The surface this nanobody covers on its target, a bacterial TfoX/Sxy family protein, combines helices with neighboring stretches of strand and loop, and mixes aromatic and charged side chains. All structures and binding effects described here come from computation, and none has been measured.

The target sequence: MAVSNTEKEYAMYVVDLMQSIGPVYSKKMFGGYGIFLDGLMFGLIANSVLYLKADKATETDFTERGLEAFSYQKQGKIFKLGYFQAPEETLDNIGEMRDWANKAYSVAIRAANPKKKK

The starting nanobody: QVQLQESGGGLVQAGGSLRLSCAASGRTDSLIALGWFRQAPGKEREFVTAISWRGSSTNYADSVKGRFTISRDNAKNTAYLQMNSLKPEDTAVYYCAGIQRTSRGGGRAEFYWGQGTQVTVSS

Predicted complex (target, then binder):
Amino acid sequence: MAVSNTEKEYAMYVVDLMQSIGPVYSKKMFGGYGIFLDGLMFGLIANSVLYLKADKATETDFTERGLEAFSYQKQGKIFKLGYFQAPEETLDNIGEMRDWANKAYSVAIRAANPKKKK
Amino acid sequence: QVQLQESGGGLVQAGGSLRLSCAASGRTDSLIALGWFRQAPGKEREFVTAISWRGSSTNYADSVKGRFTISRDNAKNTAYLQMNSLKPEDTAVYYCAGIQRTSRGGGRAEFYWGQGTQVTVSS
Repeated sequence: MAVSNTEKEYAMYVVDLMQSIGPVYSKKMFGGYGIFLDGLMFGLIANSVLYLKADKATETDFTERGLEAFSYQKQGKIFKLGYFQAPEETLDNIGEMRDWANKAYSVAIRAANPKKKK
Repeated sequence: QVQLQESGGGLVQAGGSLRLSCAASGRTDSLIALGWFRQAPGKEREFVTAISWRGSSTNYADSVKGRFTISRDNAKNTAYLQMNSLKPEDTAVYYCAGIQRTSRGGGRAEFYWGQGTQVTVSS
């Protein structure tokens, strides 16, 4: 999957919207951009779509809004990465982006520390 | 399609001010935001600022906070960038960007670009 000539600028725009949660940065990755804070990936951009990390505790917040999971197909099988489309309002509302990005970052923290589950 | 008409660049001394304008025409009903990116010689294009077209949000790159102010006039379909306390490192071609929704659902935007306006800040 090729990175479009506008996808880099989209990643820059997204990272800037997220600065209220900390020094968020992006890295070019195979097929798009990863979105990171403190070395933990909590977002991705693929095909010029922003997706945010979710888990069992948060995925209903996405699915009840009709937001779709990121998936790709390999050799006839569908693979899912636990990322969902960001809500539309995050792209032009800093408070909404902060809330949803923090939710995704919290998922990434939980995934990095699974032994803290009760 | 959205077309963007830019104006307002020029040469200014350090500490001075300039005001850029970006007028949008064509299909503006799905515009999410207007904003500016800039590109200095030999450097990659970088985000400067954006203002939501229908909402009340603005955001700024750290390098321009407190010095630049973005505003809009929806009756004229125009965004304005007031640039104060200009520094030589602000020298760049400034590109107006229109950010437009291209599909239903979240996470997707499409960019439209103006032709660019040179801003040169001398010591």

Residues are numbered sequentially along each chain, without an antibody numbering scheme. At the start, the binder's framework meets the target's Lys8 and Glu9, and its CDR1 loop touches Asp92. Its CDR3 loop reaches target residues including Tyr10, Tyr13, Leu50, Ala86 and Glu88. Each mutant is made from, and compared with, the template, meaning the best design so far.

## Positions 99 and 109

What happens with tyrosine in place of Ile99 and threonine in place of Ala109, both in CDR3? The mutant is predicted to bind worse. In the template, Ile99 rests against the target's Tyr13, while Ala109 grazes its Tyr10 and Ser48. Both replacements are bulkier and may crowd this region, but the mutant has no reliable pose and neither change can be singled out.

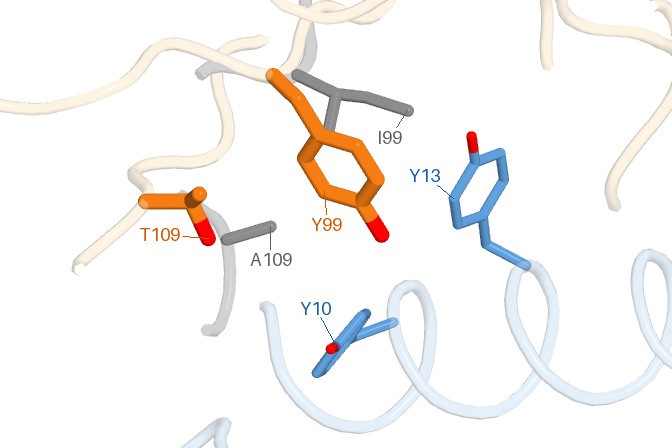
Tyrosine at 99 and threonine at 109, overlaid on the template's pose near Tyr10 and Tyr13, with old side chains gray, new ones orange and target residues blue. Only one of the repeated predictions is pictured each time, with dashes for its possible hydrogen bonds; the description keeps to bonds found in a majority of the models.

## Positions 59 and 105

What about leucine in place of Asn59 in CDR2, with aspartate in place of Gly105 in CDR3? Predicted affinity decreases. The original residues lightly touch the target's Asp16 and Glu88, respectively. Leucine cannot hydrogen-bond through its side chain, and aspartate brings negative charge toward a glutamate. Either could matter, though the mutant's placement is too uncertain to tell.

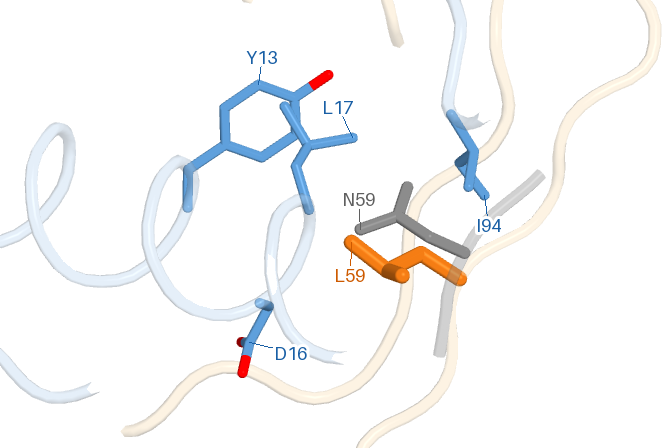
Leucine in place of Asn59, with the target's Tyr13, Asp16, Leu17 and Ile94.

## Position 50

How does threonine in place of Ala50 in CDR2 fare? The change is predicted to be neutral. Neither residue keeps a consistent contact with the target, so the added hydroxyl and methyl groups appear to have nothing to engage. The template stays as it is.

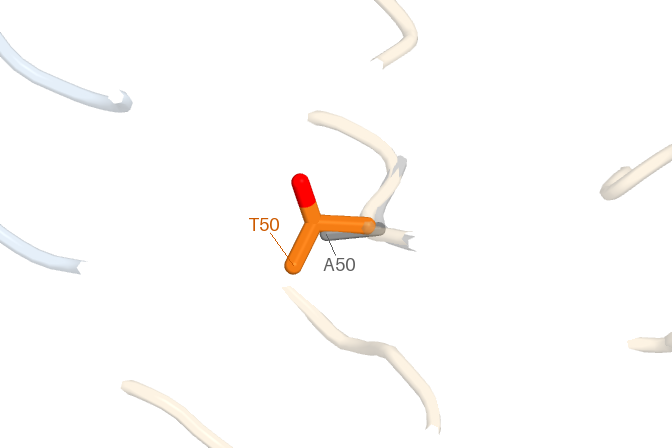
Threonine in place of Ala50, with the old binder overlaid on the new pose and no target residue close enough to draw.

## Position 33

What does glutamate in place of Ala33 in CDR1 do? It is predicted to be deleterious. Alanine only brushes the target's Tyr13, and no dependable pose emerges with glutamate. A negative charge may be unwelcome between that aromatic ring and the target's acidic Asp92.

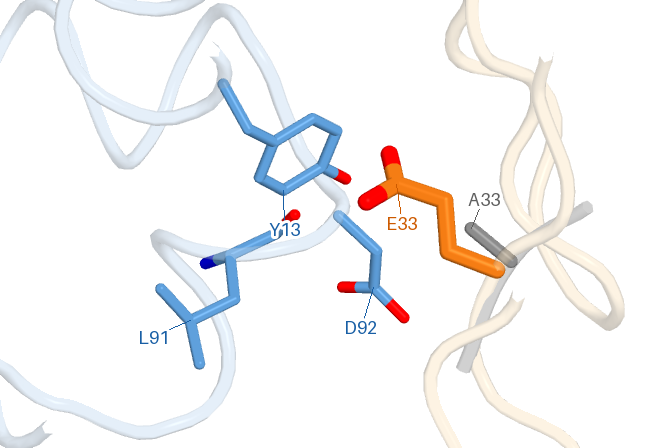
Glutamate in place of Ala33, overlaid on the template's pose near the target's Tyr13, Leu91 and Asp92.

## Position 105

And proline in place of Gly105? This mutant ranks worse. The glycine lies at the edge of the target's Glu88, and the mutant cannot be placed with confidence. Proline restricts the backbone and lacks an amide hydrogen, so the loop may need the freedom or hydrogen bonding that glycine allows.

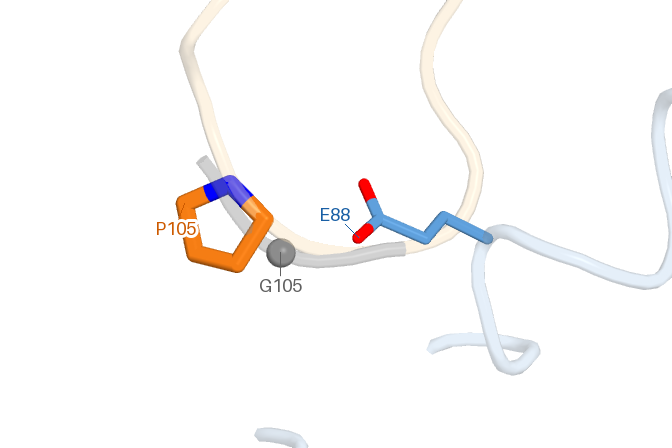
Proline in place of Gly105, beside the target's Glu88.

## Position 106

What follows from valine in place of Gly106 in CDR3? Predicted affinity increases. Glycine skims the target's Val49, Leu67 and residues 85 to 88, whereas valine packs against Gln85. Backbone hydrogen bonds also appear from binder Gly105 to target Glu88 and from binder Ala109 to target Ser48, and binder Ser57 meets target Ile94. The branched side chain plausibly fills spare room and steadies the loop. Val106 joins the template.

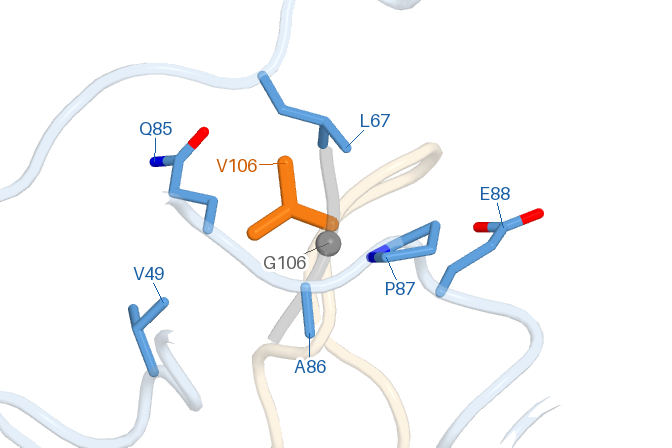
Valine in place of Gly106, with the target's Val49, Leu67 and Gln85 through Glu88.

## Position 107

How does the complex respond to tyrosine in place of Gly107 in CDR3? The mutant is predicted to bind far worse. The glycine backbone hydrogen-bonds to the target's Tyr10 and to the backbones of its Leu50 and Ala86. With tyrosine there is no trustworthy pose, probably because a large ring cannot fit where the chains approach so closely.

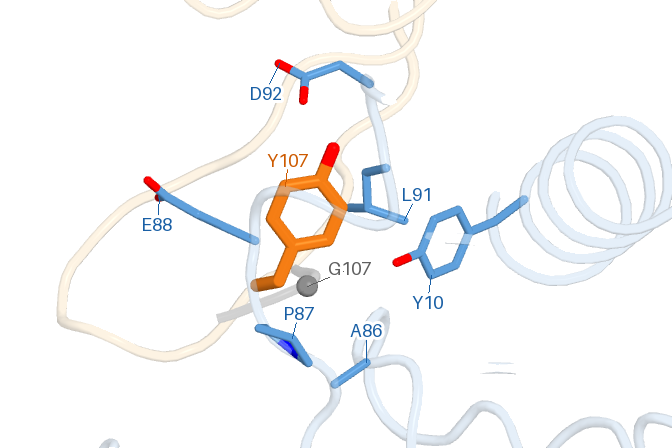
Tyrosine in place of Gly107, overlaid on the template's pose near the target's Tyr10, Ala86, Glu88 and Leu91.

## Position 32

What is the effect of leucine in place of Ile32 in CDR1? It is predicted to be beneficial. Both isomers lie against the target's Leu91 and Asp92, so the contacts do not explain the gain. Leucine branches farther from the backbone and may simply fit more comfortably. Leu32 is carried forward.

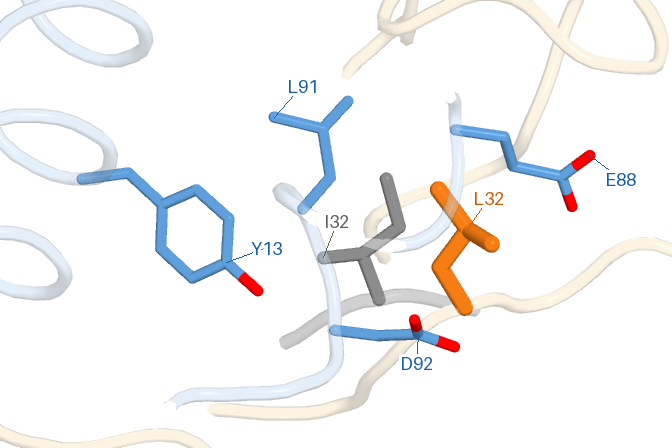
Leucine in place of Ile32, with the target's Tyr13, Glu88, Leu91 and Asp92.

## Position 107 again

What about alanine in place of Gly107? This change is predicted to stabilize the complex. The backbone keeps its hydrogen bonds to the target's Tyr10, Leu50 and Ala86, and the new methyl group nestles against Ala86 and Leu91. That suggests a small hydrophobic cavity, which glycine leaves empty and tyrosine overfills. The template now includes Ala107.

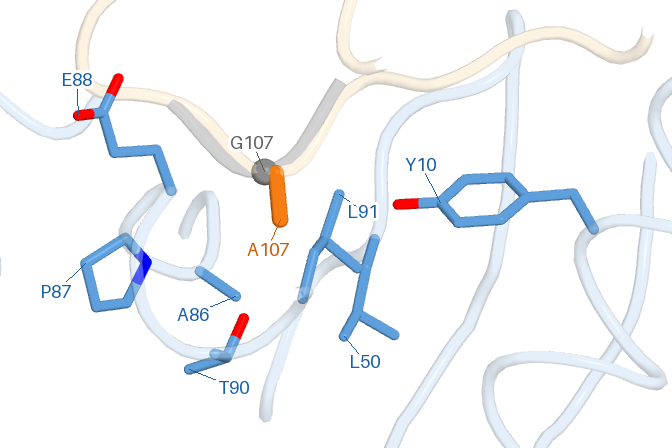
Alanine in place of Gly107, with the target's Tyr10, Leu50, Ala86 and Leu91.

## Positions 33 and 102

What comes of valine in place of Ala33, together with leucine in place of Thr102 in CDR3? The mutant ranks about level with the template. Position 33 goes from grazing the target's Tyr13 to packing on Asp92, and position 102 from no lasting contact to a faint one with Ser48. Binder Ser52 also hydrogen-bonds to target Asp92, and binder Asn59 meets target Leu17. These additions bring no clear predicted gain, and the pair is left behind.

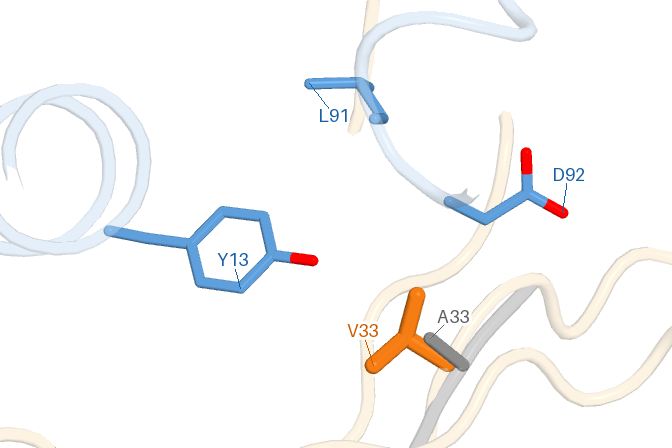
Valine in place of Ala33, with the old binder overlaid on the new pose near the target's Tyr13, Leu91 and Asp92.

## Position 55

How does threonine in place of Gly55 in CDR2 compare? Predicted affinity is essentially unchanged. Glycine has no regular partner, while threonine hydrogen-bonds to the backbone of the target's Asp92, as does the binder's Ser52. Such bonds may do little more than replace those made with water. The template keeps glycine.

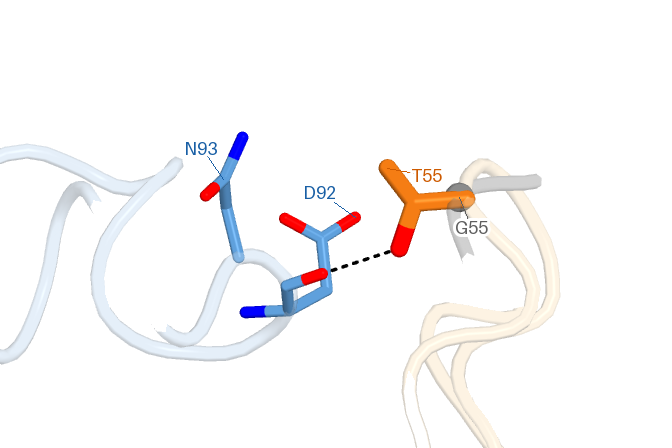
Threonine in place of Gly55, with the old binder overlaid on the new pose near the target's Asp92 and Asn93.

## Another residue at 107

What happens with methionine in place of Ala107? Predicted affinity decreases sharply. Alanine combines backbone hydrogen bonds with a close fit against the target's Ala86 and Leu91, while methionine yields no reliable pose. It is hydrophobic and flexible, but apparently too long for the space.

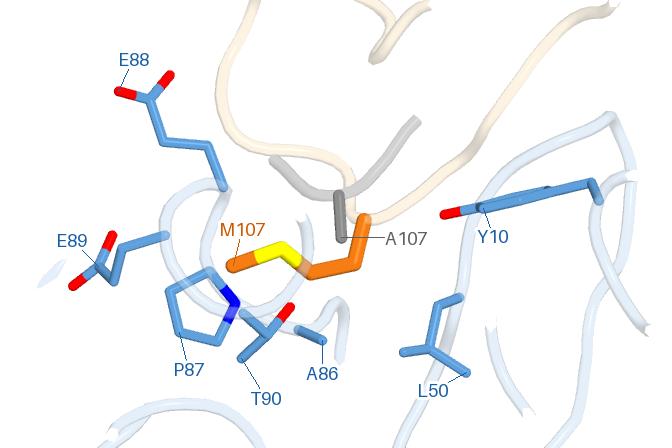
Methionine in place of Ala107, overlaid on the template's pose near the target's Tyr10, Leu50 and Ala86 through Thr90.

## Positions 107 and 110

And glutamate in place of Ala107, with alanine in place of Glu110 in CDR3? The pair is predicted to be strongly deleterious, and the mutant's pose is uncertain. Glu110 only brushes the target's Ser48 in the template, whereas Ala107 is closely held. Forcing a larger, charged group against the target's Ala86 and Leu91 is a plausible cause, but the two changes are not tested apart.

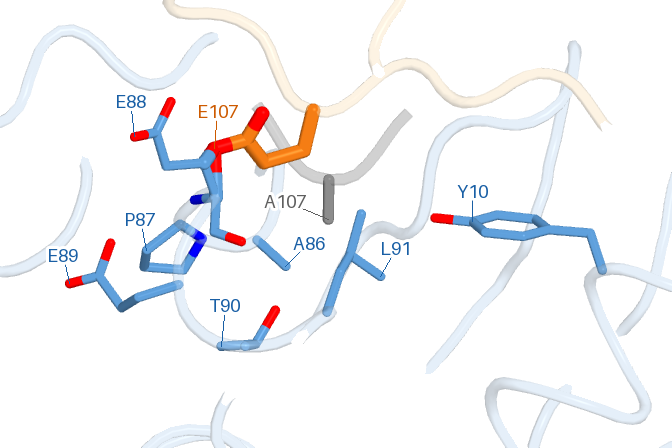
Glutamate in place of Ala107, with the target's Tyr10 and Ala86 through Leu91.

## Position 108

What does tyrosine in place of Arg108 in CDR3 do? It is predicted to destabilize the complex greatly. Tyrosine touches the target's Ser48 and Val49 just as arginine does, but the binder shifts. Its Leu32 loses target Asp92 and its Trp113 loses Glu9, while its Phe47, Arg54 and Ser57 pick up the target's Glu9, Asp92 and Asp16, respectively. The rigid ring may be unable to follow arginine's flexible path, and the new contacts do not appear to compensate.

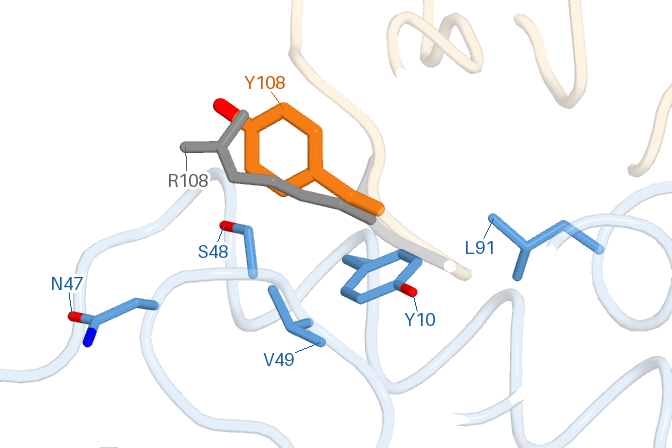
Tyrosine in place of Arg108, with the target's Tyr10, Asn47, Ser48, Val49 and Leu91.

## Position 111

How does tyrosine in place of Phe111 in CDR3 fare? The mutant is predicted to bind worse. The ring stays against the target's Glu9 and now reaches Thr6 too, so lost contact is not the explanation. Partly burying the hydroxyl without a good hydrogen-bond partner could be the cost.

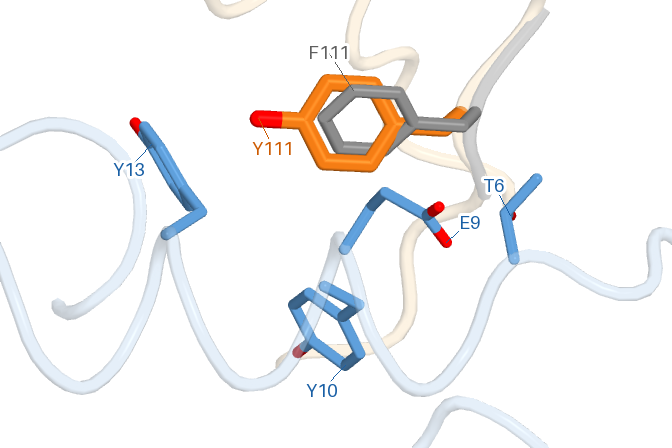
Tyrosine in place of Phe111, with the target's Thr6, Glu9, Tyr10 and Tyr13.

## Positions 99 and 102

What results from leucine in place of Ile99 and leucine in place of Thr102? This mutant ranks better. Leu99 retains isoleucine's contacts with the target's Tyr10 and Tyr13 and adds Leu91, while Leu102 gains only a glancing touch on Ser48. Elsewhere, binder Leu32 meets target Glu88, binder Ala50 meets Tyr13, and binder Glu110 hydrogen-bonds to Ser48. Fuller hydrophobic packing at 99 is a reasonable explanation, although neither change is tested alone. Both enter the template.

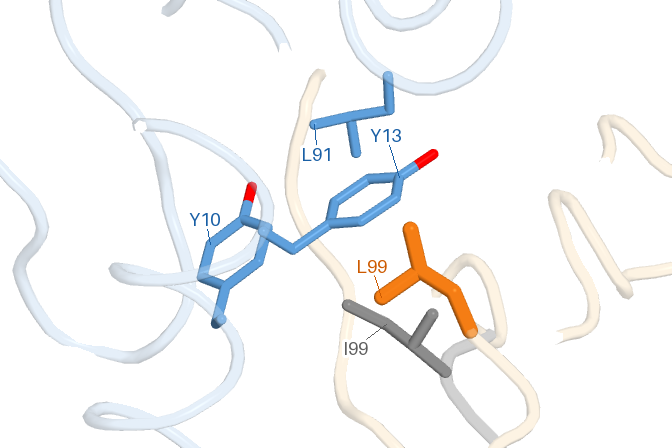
Leucine in place of Ile99, with the target's Tyr10, Tyr13 and Leu91.

## Back to position 107

What about phenylalanine in place of Ala107? It ranks far worse. Alanine's hydrogen bonds and close packing give way to faint contacts with the target's Tyr10, residues 48 to 50, Gln85 and Ala86. The binder's Leu99 also loses target Leu91. The ring seems to pry the loop from its seat, in keeping with the other large residues tried here.

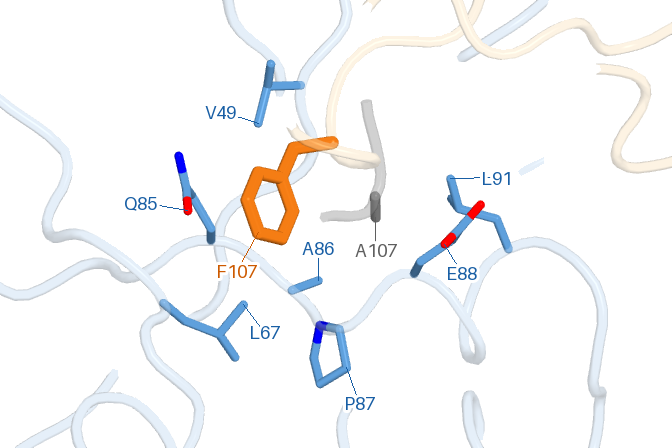
Phenylalanine in place of Ala107, with the target's Val49, Leu67, Gln85 through Glu88 and Leu91.

## Back to position 33

What does valine in place of Ala33 do by itself? The change is predicted to be neutral. Valine packs against the target's Tyr13 and Asp92, where alanine only skims Tyr13. The position seems to tolerate a modest nonpolar group without rewarding it, and alanine stays.

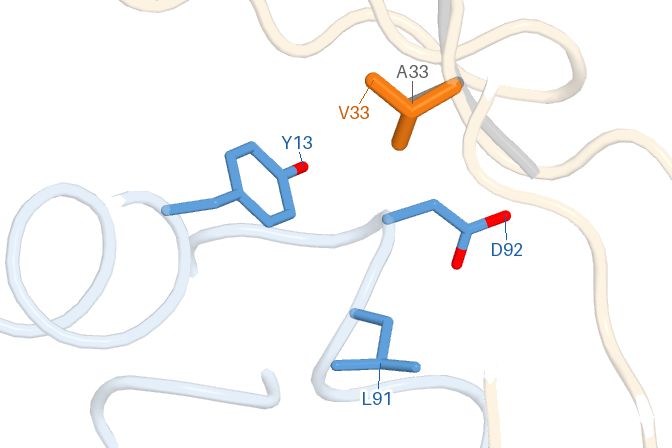
Valine in place of Ala33, with the target's Tyr13, Leu91 and Asp92.

## The resulting design

The best design overall carries Leu32, Leu99, Leu102, Val106 and Ala107. It is predicted to bind far better than the starting nanobody, and its interface is modelled with confidence.

Its sequence: QVQLQESGGGLVQAGGSLRLSCAASGRTDSLLALGWFRQAPGKEREFVTAISWRGSSTNYADSVKGRFTISRDNAKNTAYLQMNSLKPEDTAVYYCAGLQRLSRGVARAEFYWGQGTQVTVSS

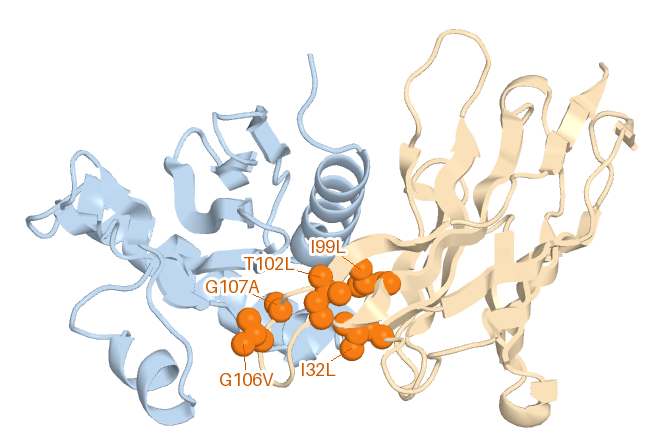
The whole final complex, with the target pale blue, the binder pale orange and the side chains that differ from the start as orange spheres.

## What does this target want from a binder?

The predictions favor a CDR3 backbone lying tight against the target, with binder residues 105, 107 and 109 hydrogen-bonded to the target backbone at Glu88, Leu50, Ala86 and Ser48. Along this stretch of the binder, they favor glycine at 105, valine at 106, alanine at 107 and arginine over tyrosine at 108.

They also favor nonpolar side chains around the target's Tyr10, Tyr13 and Leu91, supplied by the binder's Leu32, Leu99 and Phe111. The value of Leu102 on its own remains unknown. Salt bridges from binder Glu44 to target Lys8 and from binder Arg101 to target Glu88 flank the modelled interface, and the binder's Phe37, Arg45 and Trp113 cover target Glu9, though none of these positions is varied.

Above all, the predictions argue against large side chains at binder position 107. They also disfavor proline at 105, glutamate at 33 and tyrosine at 108 or 111. Extra contacts at 33 or 55 earn little, and the predicted gains come with modest nonpolar changes that refine the existing fit.